The target is a 2'-5' RNA ligase superfamily protein from Pantoea.

Target sequence: MELRHHLESIYAARSRQTLTQWQGANASSACTATKSFYPEHLYALTSGIRPSLNPAIIALLHELGALTAGDSRADIMHPDNFHVTFLPVTPAQYQRRETMPSTLSLEKAFNQSVKHRHLQVDMLRLVALPDQLLLAGVPDELAVTERALFWETLMSGEWREPLQERHAGKSSPPAFWHTTLLRYQAATLPASLRAFFIANQHQCYGSVQGTIRLAATTYNWSDVNFLTD

Starting minibinder sequence: MSLEEFIEFLEEVKGRSFKNPEGTKKFKDFVVELLRMKEGYKDFLETSGDEELKKEFKALFLLKLKEFRAFYEELKRND

All structures and binding effects described here were predicted by computation, and none was measured.

## Candidate 1: E33I

Glu33, on the binder's second helix, made a backbone hydrogen bond with target Gln203. With isoleucine there, the design was expected to be a weaker binder, so the starting sequence remained the working design. The variant had no reliable bound structure. One possible reason is that isoleucine branches close to the backbone, which suits a helix less well and limits its reach.

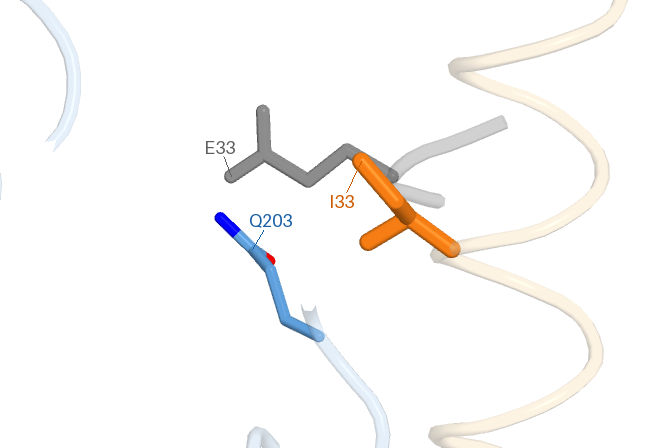
E33I beside target Gln203, with the old side chain in gray, the new one in orange and the target in blue. Dashes in these pictures mark polar contacts in a single prediction; the text goes by what most predictions agree on, which may be fewer bonds.

## Candidate 2: E33F

The same Glu33, next to target Gln203, became phenylalanine. This candidate was expected to be a stronger binder and became the working design. Phe33 lay against target Asn200 and Gln203, and binder Phe57 picked up target Ala195. Meanwhile, binder Arg36 lost target Gln203, and binder Glu39 lost target His202. A flat ring can rest against side-chain amides, which may explain why an aromatic residue suited this polar patch.

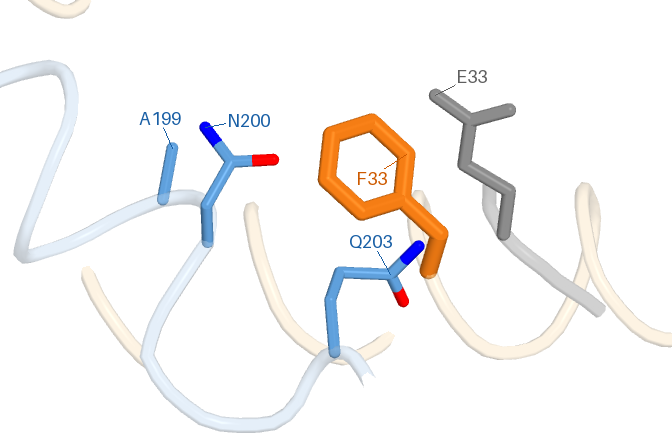
E33F with target Ala199, Asn200 and Gln203.

## Candidate 3: G40W

Binder Gly40, in helix 2, only grazed target Ile198. Tryptophan in its place was expected to give a much weaker binder, and the change was dropped. No dependable pose emerged. Probably the large, rigid indole could not fit where the helix passed close to the target.

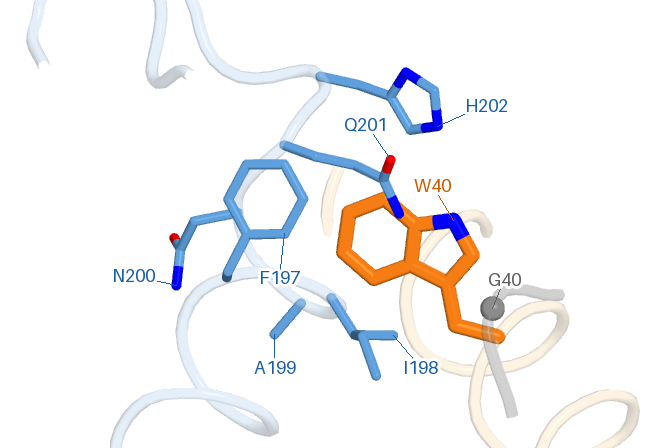
G40W overlaid on the working design's pose, with target residues Phe197 through His202.

## Candidate 4: M37V

Valine replaced binder Met37, which rested on target Ala199 from helix 2. The prediction was a far weaker binder, so methionine stayed. The complex could not be modelled with confidence, but a short, branched valine plausibly failed to reach a surface that the long, flexible methionine had covered.

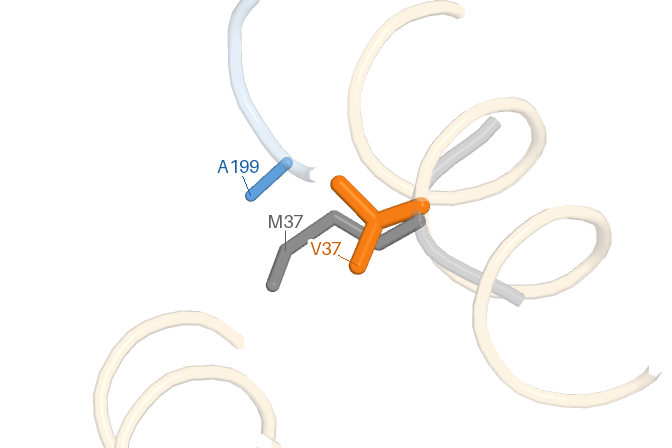
M37V overlaid on the working design's pose, next to target Ala199.

## Candidate 5: R36Q/E56F

Binder Arg36 lay against target His202, while Glu56 in helix 3 touched target Ala191 and Ser192. Changed to glutamine and phenylalanine, they were expected to make a much weaker binder, and neither change was kept. The binding geometry was uncertain. Glutamine may have given up the histidine contact, or the ring may have crowded the target helix, but the two effects could not be separated.

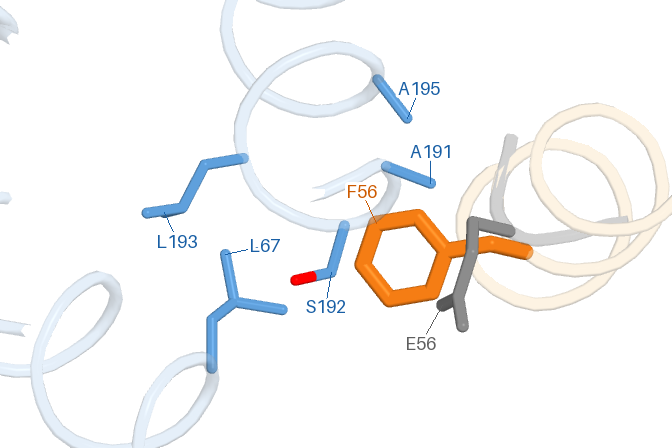
E56F overlaid on the working design's pose, with target Leu67, Ala191, Ser192, Leu193 and Ala195.

## Candidate 6: D50Q/E56L

Asp50, in the binder loop between helices 2 and 3, formed a salt bridge with target Arg194. It became glutamine, while binder Glu56, against target Ala191 and Ser192, became leucine. A much weaker binder was expected, and the pair was set aside. No trustworthy pose was available. Removing the charge that paired with the arginine was a likely cost, though leucine's bulk could also have contributed.

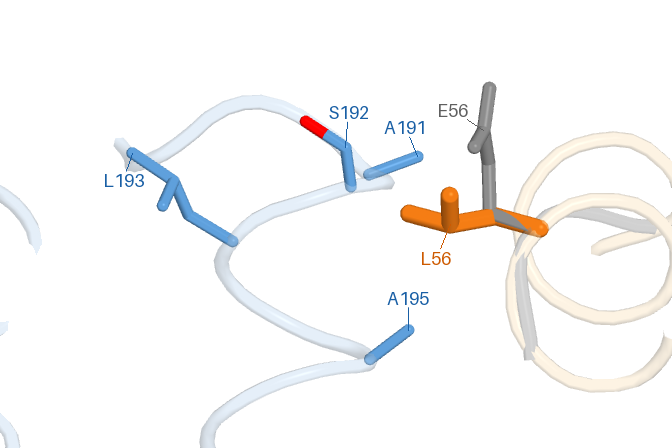
E56L overlaid on the working design's pose, with target Ala191, Ser192, Leu193 and Ala195.

## Candidate 7: E52K

Binder Glu52, near the start of helix 3, touched target Ala191. Reversing its charge with lysine was expected to yield a far weaker binder, so glutamate remained. There was no reliable complex to inspect, and the alanine contact alone did not explain the loss. A positive charge may have been unfavorable at the helix's amino end or in the neighborhood of target Arg194.

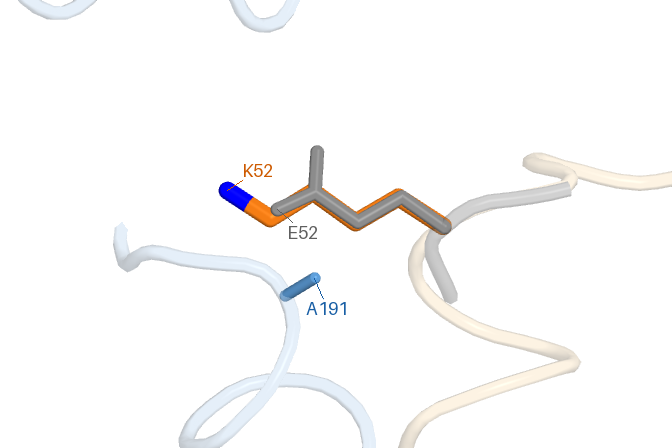
E52K overlaid on the working design's pose, beside target Ala191.

## Candidate 8: L53H

Histidine replaced binder Leu53, which sat in helix 3 against target Ala191, Arg194 and Ala195. This candidate was expected to be a much weaker binder and was discarded. Its placement on the target was unresolved. The alanine methyl groups and the arginine's hydrocarbon stem offered a largely nonpolar surface, probably a poor place to bury a polar ring.

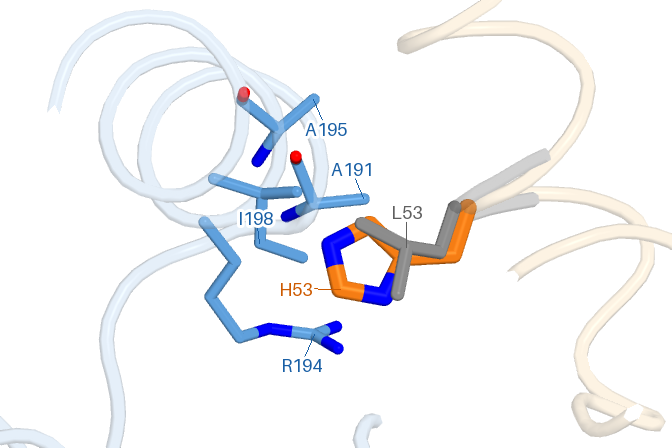
L53H overlaid on the working design's pose, with target Ala191, Arg194, Ala195 and Ile198.

## Candidate 9: F44I

Binder Phe44, in helix 2, contacted target Leu19 and Ile198 in the working design. With isoleucine there, a much stronger binder was expected, and F44I was carried forward alongside E33F. Ile44 touched only target Ile198, and binder Leu53 lost its contact with target Ala191. These contacts did not account for the gain, although a smaller side chain may have let the helices settle more comfortably.

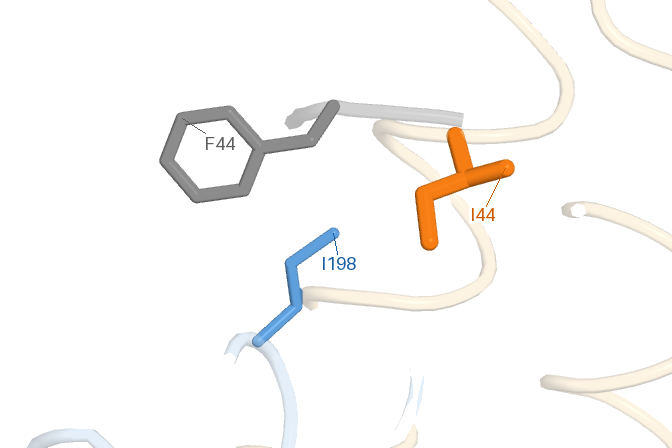
F44I beside target Ile198, with the previous binder overlaid on the new pose.

## Candidate 10: F33K

Lysine took the place of binder Phe33, whose ring lay on target Asn200 and Gln203. The result was expected to be a weaker binder, and the working design kept phenylalanine. Lys33 formed a hydrogen bond to target Asn200 but lost the ring's packing. Apparently that bond, made by a flexible side chain, was worth less than broad coverage of the patch.

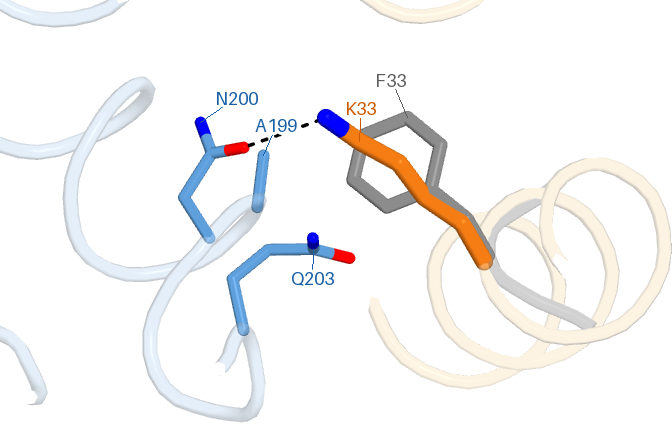
F33K with target Ala199, Asn200 and Gln203.

## Candidate 11: G40Q/E56A

Binder Gly40, by now without a consistent target contact, became glutamine, and binder Glu56, against target Ala191 and Ser192, became alanine. Together they were expected to make a stronger binder, and both entered the working design.

Gln40 lay against target Ile198 and hydrogen-bonded to its backbone, while Ala56 retained the contact with target Ala191. Binder Phe33 gained target Ala199, whereas binder Ile44 and Glu52 eased away from target Ile198 and Ala191, respectively. A slim, flexible glutamine may have fitted where tryptophan could not, and alanine favors helices while taking little room. Neither change was tried alone, so the credit belonged to the pair.

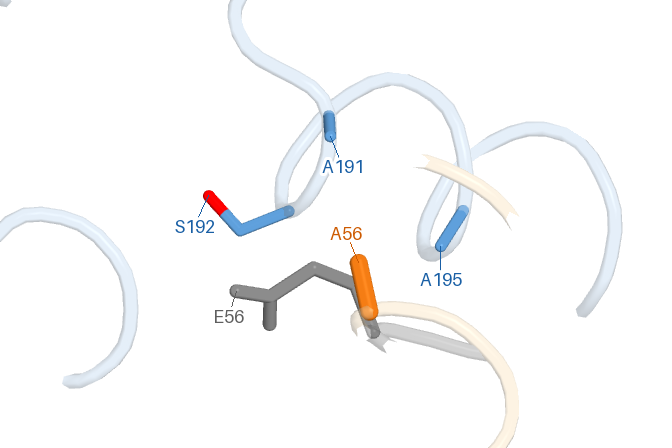
E56A with target Ala191, Ser192 and Ala195.

## Candidate 12: F57Y

Binder Phe57, in helix 3, covered target Ala195, Ile198 and Ala199. The tyrosine version was expected to bind about equally well and was not adopted. Tyr57 kept the same partners, although binder Phe33 lost target Ala199. The ring seemed to do the work, with little added by the hydroxyl.

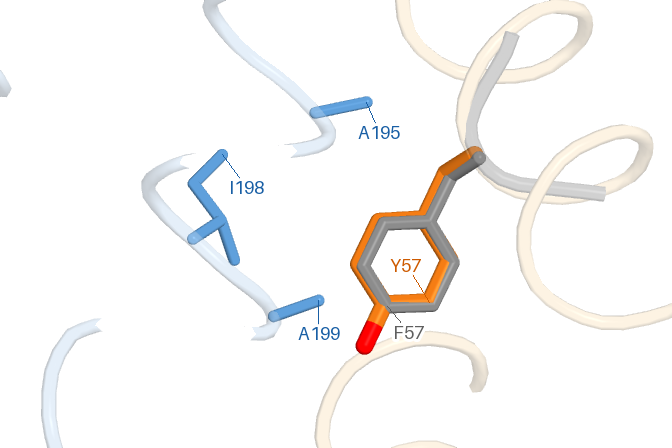
F57Y against target Ala195, Ile198 and Ala199.

## Candidate 13: I44V

Binder Ile44, now only brushing target Ile198, was shortened to valine. Predicted binding was essentially unchanged, and isoleucine stayed. Val44 had no persistent contact with the target. This suggested that the earlier gain at this position came more from removing phenylalanine than from a particular contact made by isoleucine.

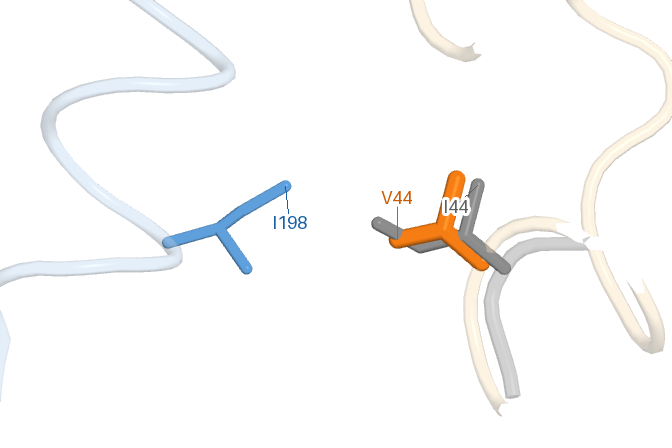
I44V near target Ile198.

## Candidate 14: M37V/L60D

Binder Met37, on target Ala199, became valine, while Leu60 in helix 3, on target Phe196, became aspartate. This combination was expected to be a far weaker binder and was rejected. It gave no convincing bound arrangement. A carboxylate against a phenyl ring was probably unfavorable, but M37V alone had already caused a large predicted loss, so the cost of L60D remained unknown.

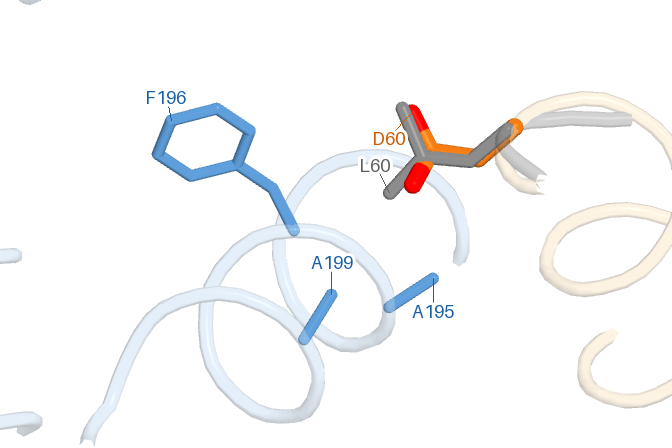
L60D overlaid on the working design's pose, with target Ala195, Phe196 and Ala199.

## Candidate 15: F33Y

Binder Phe33, spanning target Ala199, Asn200 and Gln203, was changed to tyrosine. The candidate was expected to be neither a stronger nor a weaker binder, leaving the working design as it was. Tyr33 still lay on target Asn200 and Gln203 and added a hydrogen bond to Asn200, but no longer covered Ala199. The aromatic ring again appeared to be what mattered.

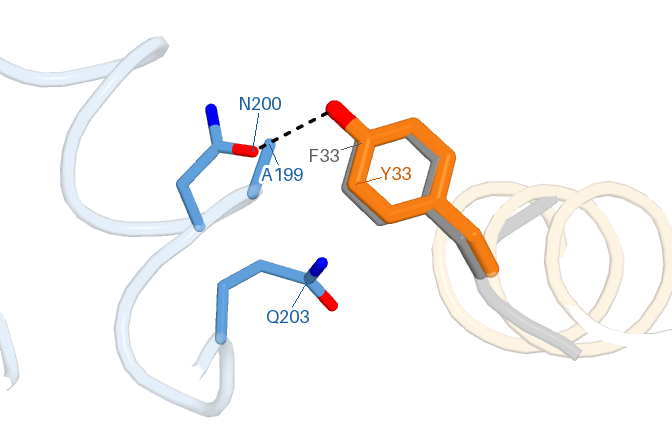
F33Y with target Ala199, Asn200 and Gln203.

## Candidate 16: R36Y

Tyrosine replaced binder Arg36, the helix 2 residue resting on target His202. A binder of similar strength was expected, so arginine was retained. Tyr36 touched target Ala199 and His202 and hydrogen-bonded to target Gln201 and the Ile198 backbone. Binder Ile44 regained target Ile198, but binder Gln40 lost its bond to that residue's backbone, and binder Phe33 lost target Ala199. The tyrosine seemed largely to take over its neighbors' interactions, leaving little net gain.

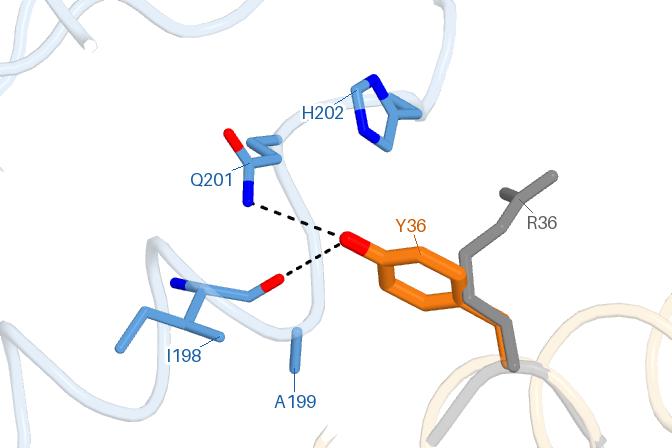
R36Y with target Ile198, Ala199, Gln201 and His202.

## Candidate 17: E52D

Binder Glu52, by this point in only marginal contact with target Ala191, was shortened to aspartate. Expected binding stayed about level, and the change was not carried forward. Asp52 likewise just skimmed the alanine. Taken with E52K, this suggested that charge mattered more here than side-chain length.

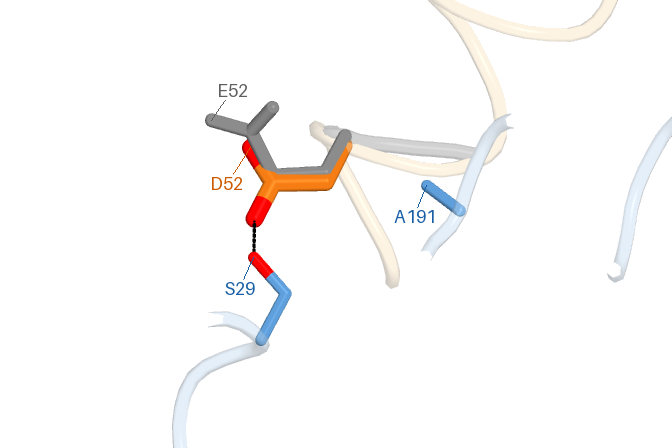
E52D with target Ser29 and Ala191.

## What the predictions favor

The best design overall was candidate 11, carrying E33F/G40Q/F44I/E56A. It was expected to be a much stronger binder than the start, and its interface was predicted with confidence.

Final sequence: MSLEEFIEFLEEVKGRSFKNPEGTKKFKDFVVFLLRMKEQYKDILETSGDEELKKAFKALFLLKLKEFRAFYEELKRND

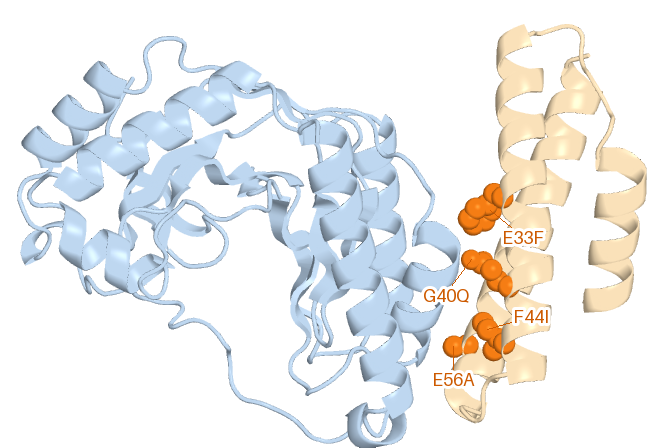
The final complex, with the target in pale blue, the binder in pale orange and the side chains that differ from the start as orange spheres.

The predictions favored a binder that covered the target from Ala191 to Gln203 with mostly nonpolar side chains. At the center, binder Met37 reached target Ala199, while binder Leu53 and Phe57 covered target Ala195 and Ile198. That called for a long side chain at 37 and a nonpolar one at 53, with either phenylalanine or tyrosine serving at 57. Binder Leu60 extended the patch to target Phe196, and position 33 did best with an aromatic ring over target Asn200 and Gln203. Smaller aliphatic residues suited binder position 44, and Gln40 and Ala56 were favored as a pair.

Around the edge, binder position 52 did well with either acid, and position 36 with arginine or tyrosine against target His202. Binder Asp50 and Lys64 formed salt bridges with target Arg194 and Glu63, respectively, though neither bridge was tested in isolation. Binder Glu67 also lay near target Glu63, a possible repulsion that went unexplored.

The predictions argued against isoleucine or lysine at binder position 33, valine at 37, tryptophan at 40, phenylalanine at 44, lysine at 52 and histidine at 53. Large hydrophobic residues at 56 and aspartate at 60 were also suspect, but that evidence came only from paired changes.